Substitutions in a helical minibinder against a Knr4/Smi1-like protein

The starting design is a 67-residue minibinder with three helices, and the prediction finds no reliable way to seat it on its target, a Knr4/Smi1-like domain-containing protein from Pseudonocardiaceae.

Target sequence: MNDLAGLLVELGLACQDTIVGCTAAEIEQVRADQGGALPEQYEQFLAVMGRSAGELLRGTDFFYPSILGLPTDGRELLVENDATGLLGDGSTIIGMHQGYELYWLDSAGTLFWYKEGNKTTHRDWPSLLAFLEDQARTQASR

Starting binder: GVSAKFRRQARWFAELVEREIAEARRGDGEALAILRRMRERYERILRSGDAAELERLIREISRAFLD

This is the structural model for those sequences.
Amino acid sequence: MNDLAGLLVELGLACQDTIVGCTAAEIEQVRADQGGALPEQYEQFLAVMGRSAGELLRGTDFFYPSILGLPTDGRELLVENDATGLLGDGSTIIGMHQGYELYWLDSAGTLFWYKEGNKTTHRDWPSLLAFLEDQARTQASR
Amino acid sequence: GVSAKFRRQARWFAELVEREIAEARRGDGEALAILRRMRERYERILRSGDAAELERLIREISRAFLD
């Protein structure tokens, strides 16, 4: 996760004061909201850049405090689309874009991207870090 | 009540508008005036709960800032 912070600065998407991690108390609040242990890779993300990653994913509910309530709101979206079967046991809902796209980590650590109106996921990445790196390079190339 | 989609879209829009206002440079009064009118429209939408109008506003902003 710290190597990603360096990449964001290199790509011009962030600077030292716009990469802001959650405090220990804020991470505990996220853990309580999720109802259990957090995946290690997600806890590392929260600690390093959980409040802000500069321009990365700006406008998406990926950062504290907007991630509070995601377990409920994300499931509501999947229910509304008759797609709850896509969310495997032990999954952690970690992001939502404007109420119609959803991001979660499954128990194996795979990151899934879902868009409303669909019965299948849109895309996946082998890890949260892989997703974040790909988004950073895609966003910087625009 | 109010759907999760409406709540999250409204918060996203509020954050975007406030950020653009804070980043407006001195002397660019036309851009600042446009941003303040967008904020007023957004606040009206929140009071009315008009989800269709919120969606239209988000589409306008997305086109303006992505192009």

Every structure and outcome here is computed, and none has been checked by experiment. Each step makes substitutions in the incumbent, meaning the best binder so far, and is judged against it.

1. R7->H with W12->N comes out behind in the prediction. Helix 1 gives up a long cationic side chain and a large aromatic one. Neither version has a dependable placement on the target, so there are no contacts to explain the drop.

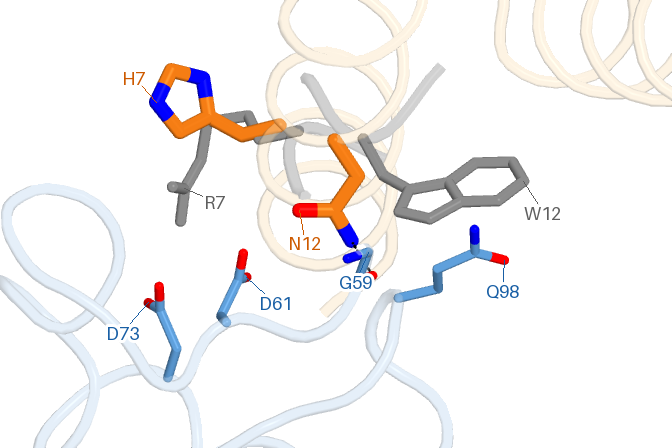
R7->H and W12->N near target G59, D61, D73 and Q98, with old side chains in gray, new ones in orange and target residues in blue. Here and below, any dashes link polar atoms that lie close in one sampled model; the text counts only contacts that most of the models share.

2. E40->A with I61->L finishes about level with the incumbent. Helix 2 loses a negative charge and helix 3 trades one aliphatic shape for another. The binder still has no settled position, and neither substitution is kept.

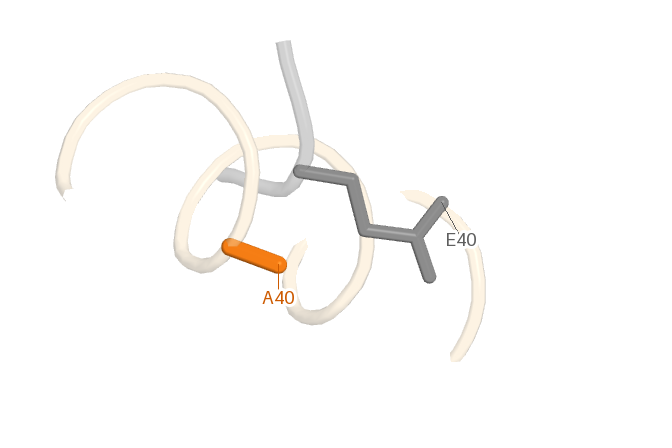
E40->A, with no target residue close enough to draw.

3. R8->M and Q9->N together fall behind in the prediction. One removes a positive charge from helix 1 and the other shortens the amide next door. With the placement still uncertain, the cause is unclear, and the starting design stays.

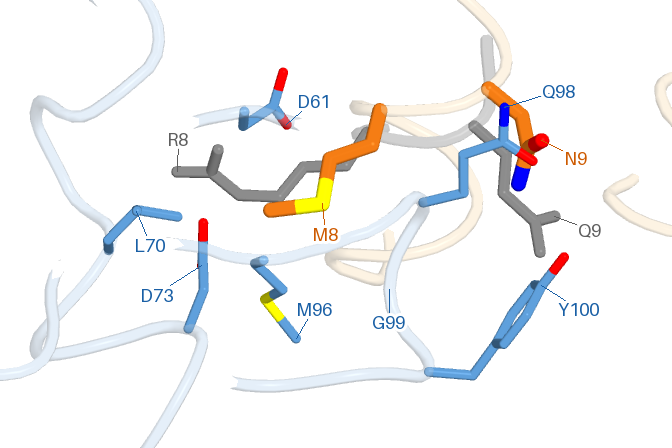
R8->M and Q9->N among target D61, L70, D73, M96, Q98 and Y100.

4. A4->F comes out ahead in the prediction and becomes the incumbent. The binder now takes a defined position, with the new ring on helix 1 lying against target D73, E76, L77, E80, M96 and G99. Target L77 and M96 offer a nonpolar surface, as do the carbon stems of the acidic side chains around them. Phenylalanine probably fills a space there that alanine's methyl group cannot.

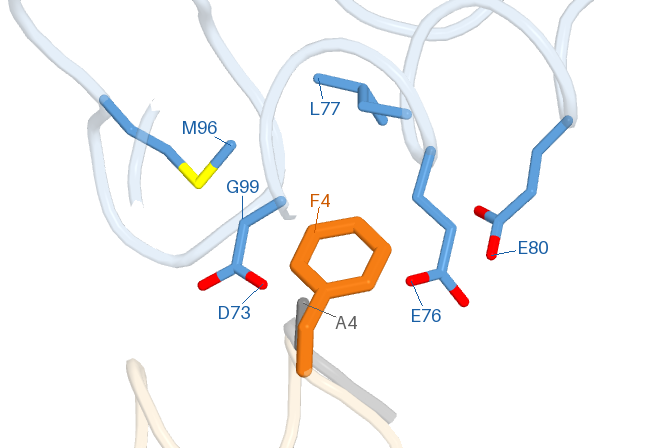
A4->F beside target D73, E76, L77, E80, M96 and G99.

5. Combining R8->Y with E55->M puts the design behind in the prediction. In the incumbent, binder R8 forms salt bridges with target D61 and D73, hydrogen bonds to the backbone of target S66 and L68, and rests on target L70 and M96. Binder E55, on helix 3, has no consistent partner. The variant loses its defined position, and the old contacts make position 8 the first suspect.

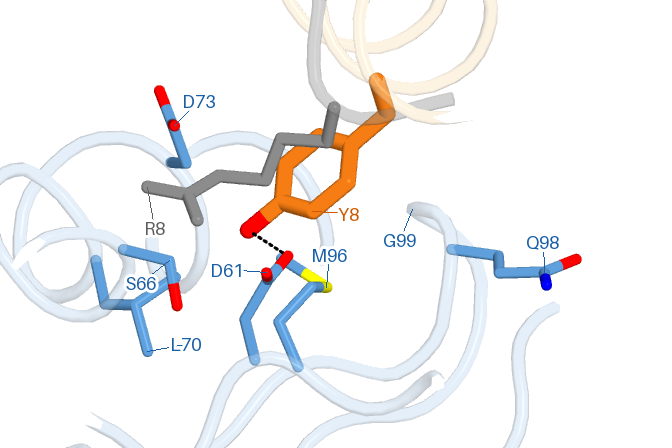
R8->Y with target D61, S66, L70, D73 and M96.

6. R8->Y alone also comes out behind. The placement again becomes uncertain, so this substitution is enough to do harm with binder E55 intact. Tyrosine cannot reproduce arginine's charge pairing with target D61 and D73, and in this sequence its ring apparently does not make up the difference.

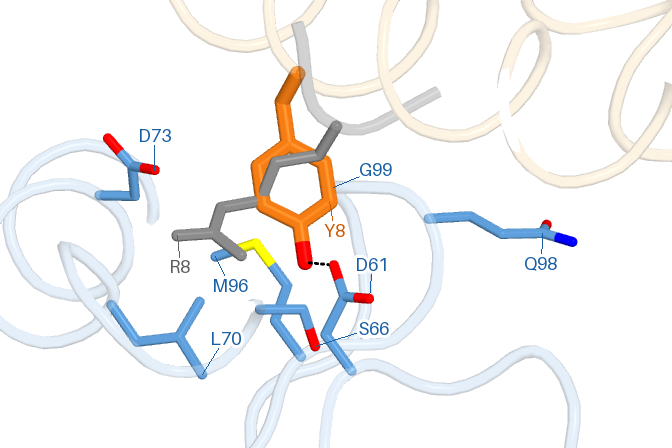
R8->Y amid target D61, L70, D73, M96, Q98 and G99.

7. Y42->F leaves the prediction essentially unchanged. This helix 2 residue makes no lasting contact with the target with or without its hydroxyl, which fits the neutral result. The incumbent keeps its tyrosine.

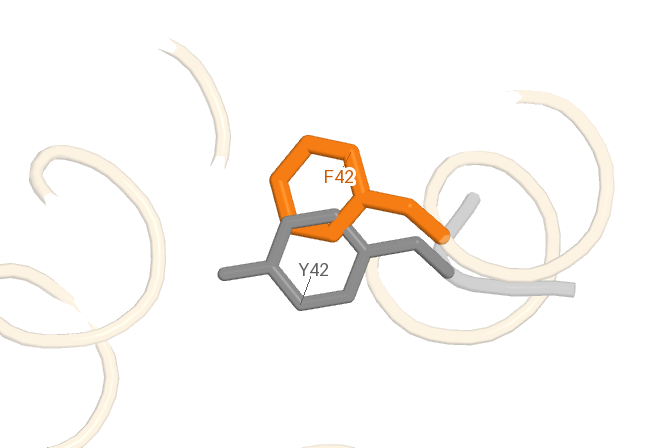
Y42->F, with no target residue within drawing range.

8. With R8->Q and E55->D, the design lands behind in the prediction and cannot be placed reliably. Glutamine can still hydrogen bond, but it is shorter than arginine and offers no charge to target D61 and D73. That seems a likelier cause than shortening the unengaged binder E55, though the pair is not separated.

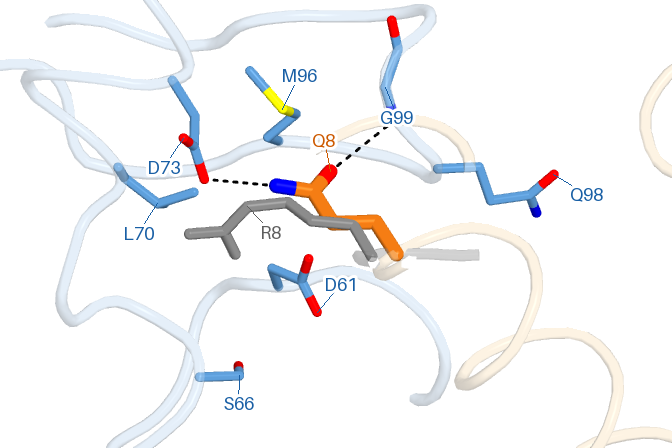
R8->Q near target D61, S66, L70, D73 and M96.

9. F4->H plus Q9->I comes out behind, again without a clear placement. Histidine puts a smaller, more polar ring where binder F4 meets target L77 and M96. Binder Q9 lies against target Q98 and Y100, hydrogen bonding to the Q98 backbone and to Y100, and an isoleucine side chain cannot make those bonds. Either loss could be responsible.

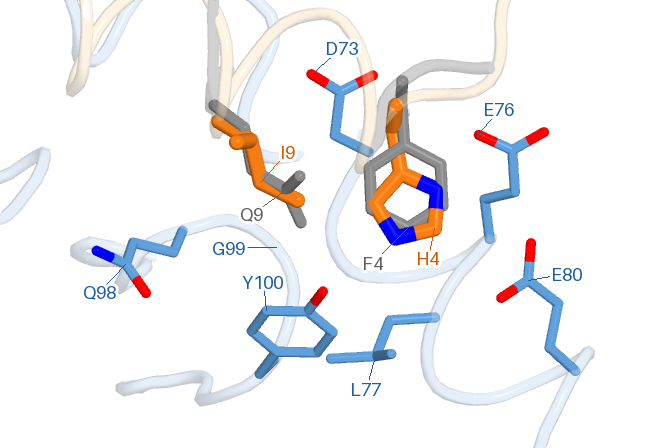
F4->H and Q9->I with target D73, E76, L77, E80, Q98 and Y100.

10. The prediction puts F4->A with R19->E behind the incumbent. Binder R19, on helix 1, sits against the similarly charged target R58, so a glutamate could in principle relieve repulsion. But returning to alanine removes the ring that settled the binder in step 4, and the defined position disappears. Any benefit from the charge reversal cannot be seen here.

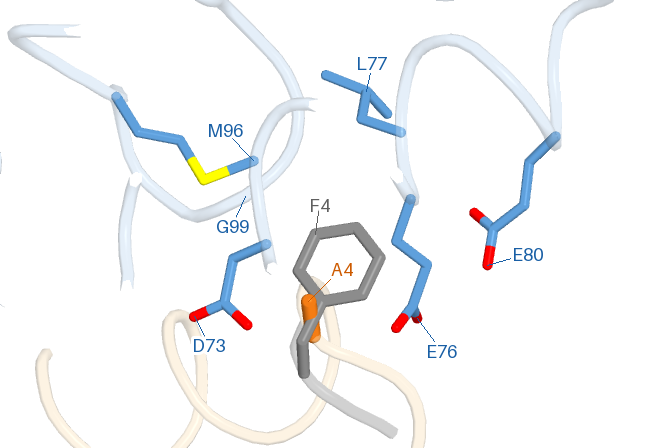
F4->A beside target D73, E76, L77, E80, M96 and G99.

11. R8->Y with S62->T comes out far ahead in the prediction, and both are carried forward. In place of arginine's salt bridges and backbone bonds, binder Y8 hydrogen bonds to target D61 and lays its ring against target L70, D73, M96, Q98 and G99. On helix 3, binder T62 hydrogen bonds to target Q98, where serine had no regular contact. Other contacts shift too: binder R7 moves its salt bridge from target D73 to E76, binder R11 takes up target D73, and binder F65 gains a backbone hydrogen bond to target R58. Binder K5 loses its salt bridge to target E80 and its contact with G99. Since the same tyrosine falls behind alone in step 6, threonine is what turns it around, perhaps by securing helix 3 in an arrangement that suits the ring. What threonine would do without the tyrosine is untested.

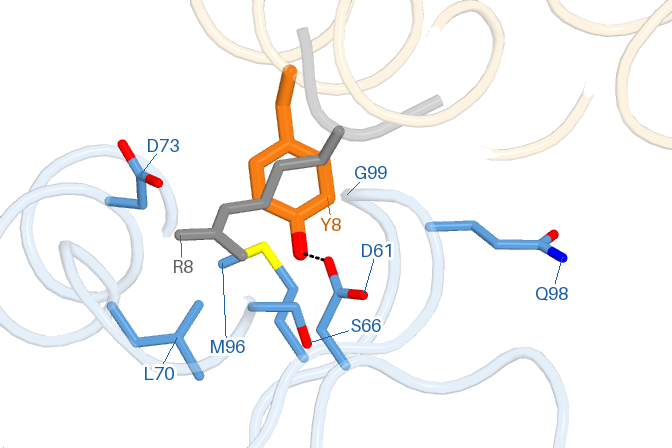
R8->Y among target D61, L70, D73, M96, Q98 and G99.

12. I58->M and F65->A drop the design far behind the new incumbent, and its placement becomes unreliable. Both sit on helix 3, where binder I58 leans on target Q98 and binder F65 bonds to target R58. That bond involves backbone, so alanine could in principle keep it. The missing ring may instead weaken the support for this end of the helix, or flexible methionine may fit target Q98 less well.

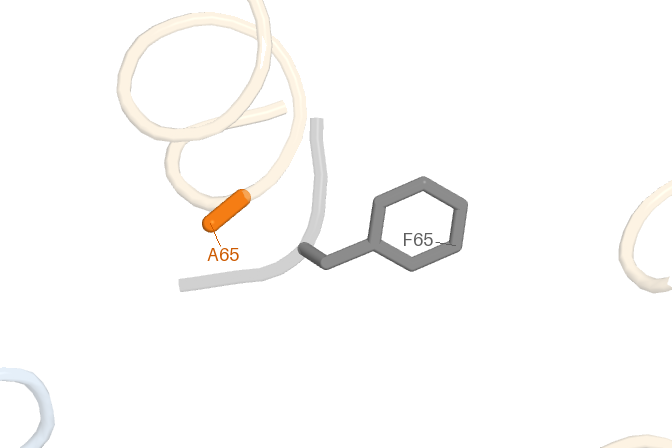
F65->A, with the variant laid onto the earlier design's pose and no target residue near enough to draw.

13. S3->A with F4->Y ends up far behind in the prediction, with no settled position. Binder S3, in the loop before helix 1, only grazes target E80, while binder F4 nestles against target D73, E76, L77, E80 and M96. An added hydroxyl may be hard to accommodate in that spot, but the loss of serine could matter as much.

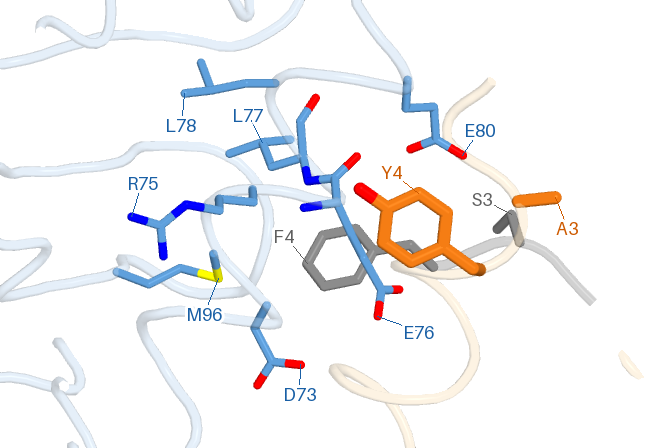
S3->A and F4->Y, laid onto the earlier design's pose, near target D73, E76, L77, E80 and M96.

14. Pairing E55->K with I58->L leaves the design far behind. In this incumbent, binder E55 touches and hydrogen bonds to target Y100, and binder I58 contacts target Q98. Lysine reverses the charge and cannot accept a hydrogen bond as glutamate does, while leucine moves the side chain's branch point. Either could loosen helix 3, and the variant has no trustworthy placement to tell them apart.

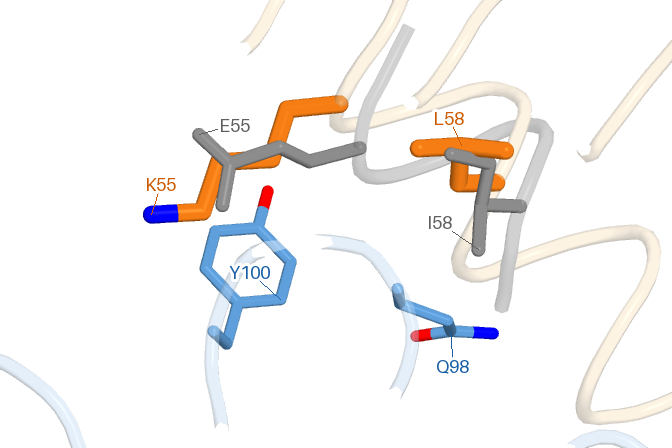
E55->K and I58->L beside target Q98 and Y100.

15. F65->L with L66->I comes out far behind in the prediction and loses its defined position. Both original residues engage target R58, binder F65 through the backbone hydrogen bond and binder L66 by resting against it. The replacements are still hydrophobic, which suggests that size or shape matters at the end of helix 3. Isoleucine is also less favorable in a helix than leucine.

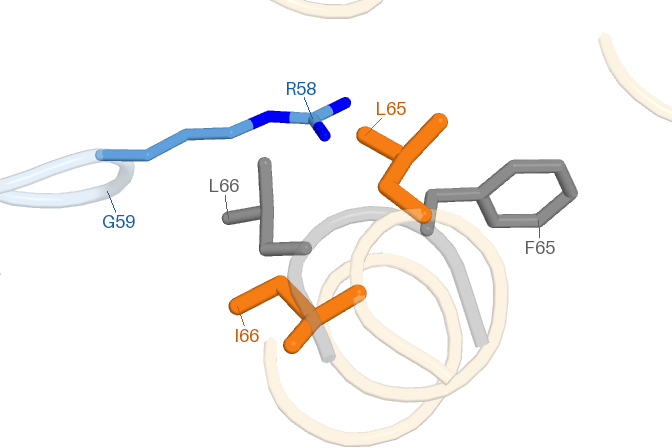
F65->L and L66->I near target R58 and G59.

16. For I58->A with T62->V, the prediction is far behind the incumbent, with no dependable placement. Alanine removes most of the side chain lying on target Q98. Valine keeps threonine's shape but lacks the hydroxyl that bonds to that same glutamine. A weaker hold on target Q98 is a reasonable reading, without singling out either substitution.

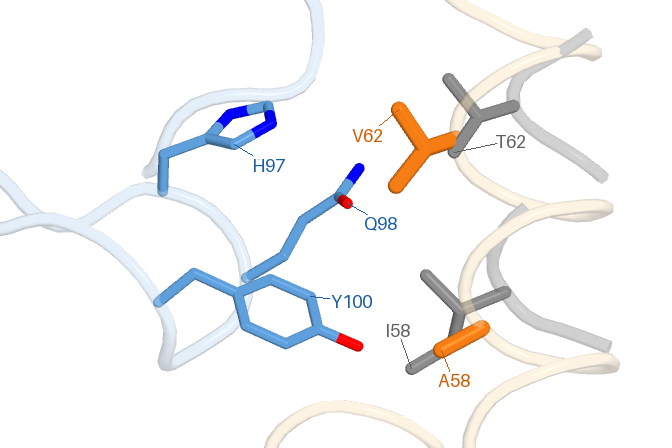
I58->A and T62->V, laid onto the earlier design's pose, with target H97, Q98 and Y100.

17. S3->N falls far behind in the prediction. The binder remains seated, and asparagine brushes target E80 just as serine does. Binder R7 gains a salt bridge to target D73, and binder Y8 gains packing against target D61 and a hydrogen bond to the M96 backbone. The backbone bond between binder F65 and target R58 is lost. These mixed changes do not readily explain so large a drop.

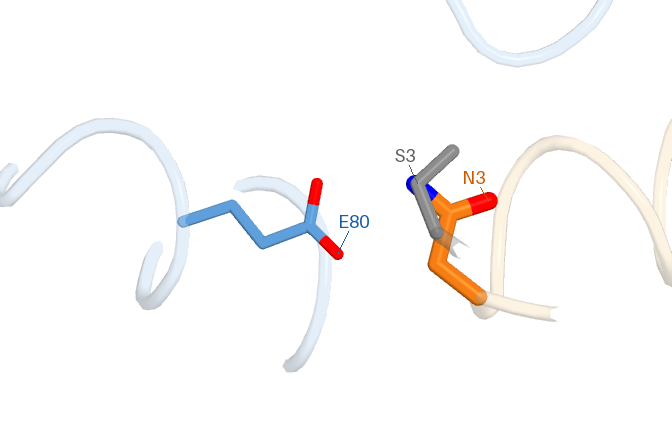
S3->N next to target E80.

18. L16->F with Y42->F moves ahead in the prediction and becomes the incumbent. Binder L16 has no persistent target contact, whereas F16 on helix 1 just reaches target R58. Binder position 42 stays out of contact. Elsewhere, binder R7 adds a salt bridge to target D73, and binder W12 adds a hydrogen bond to the backbone of target G59. Because Y42->F is neutral in step 7, F16 is the likelier contributor, perhaps by adjusting how helix 1 sits, but it is not tested alone.

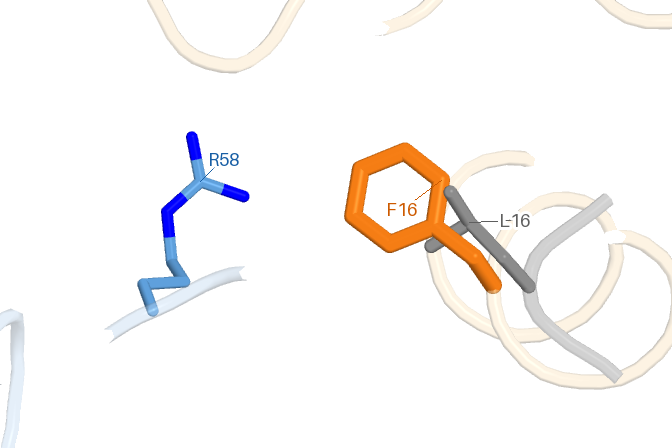
L16->F next to target R58.

19. R7->I together with Y8->Q comes out far behind, and the binder no longer has a clear position. Isoleucine cannot make the salt bridges from binder R7 to target D73 and E76. Glutamine might still hydrogen bond, but it lacks the broad ring that binder Y8 sets against target L70, M96 and their neighbors. The loss of charge and the loss of packing may both contribute.

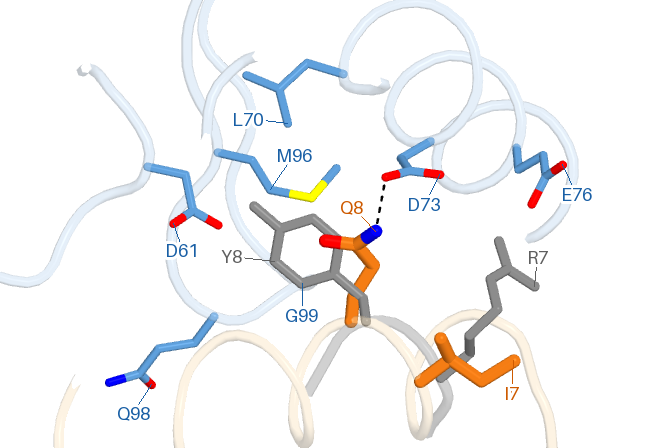
R7->I and Y8->Q among target D61, L70, D73, E76, M96 and Q98.

The best design overall is the incumbent from step 18, carrying A4->F, R8->Y, L16->F, Y42->F and S62->T. It comes out far ahead of the start in the prediction, with a confidently modelled interface.

Final binder: GVSFKFRYQARWFAEFVEREIAEARRGDGEALAILRRMRERFERILRSGDAAELERLIREITRAFLD

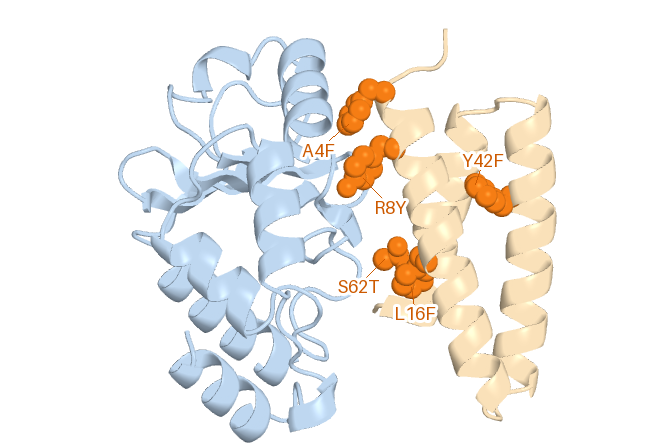
The whole final complex, with the target in pale blue, the binder in pale orange and side chains that differ from the start as orange spheres.

Against this target, the predictions favor a helix that presents aromatic rings alongside positive charges. Binder F4, the clearest individual gain, covers target L77 and M96. Binder Y8 covers target L70 and M96 and bonds to D61, but is favored only when binder T62 accompanies it. Around these rings, binder R7 pairs with target D73 and E76, binder R11 with target D73, and binder K5 with target E116. Binder Q9 supplies an amide for target Q98 and Y100, binder W12 a large ring against target G59 and Q98, and binder E20 a negative charge for target R58.

The predictions also favor support from helix 3: an acceptor at binder E55 for target Y100, a branched hydrophobe at binder I58 and a hydroxyl at binder T62 for target Q98, and bulky nonpolar residues at binder F65 and L66 by target R58. They disfavor asparagine at binder position 3 and, judging from paired substitutions, small or more polar residues at position 4, stripping the charge and ring from positions 7 and 8, and even conservative swaps among the established helix 3 contacts.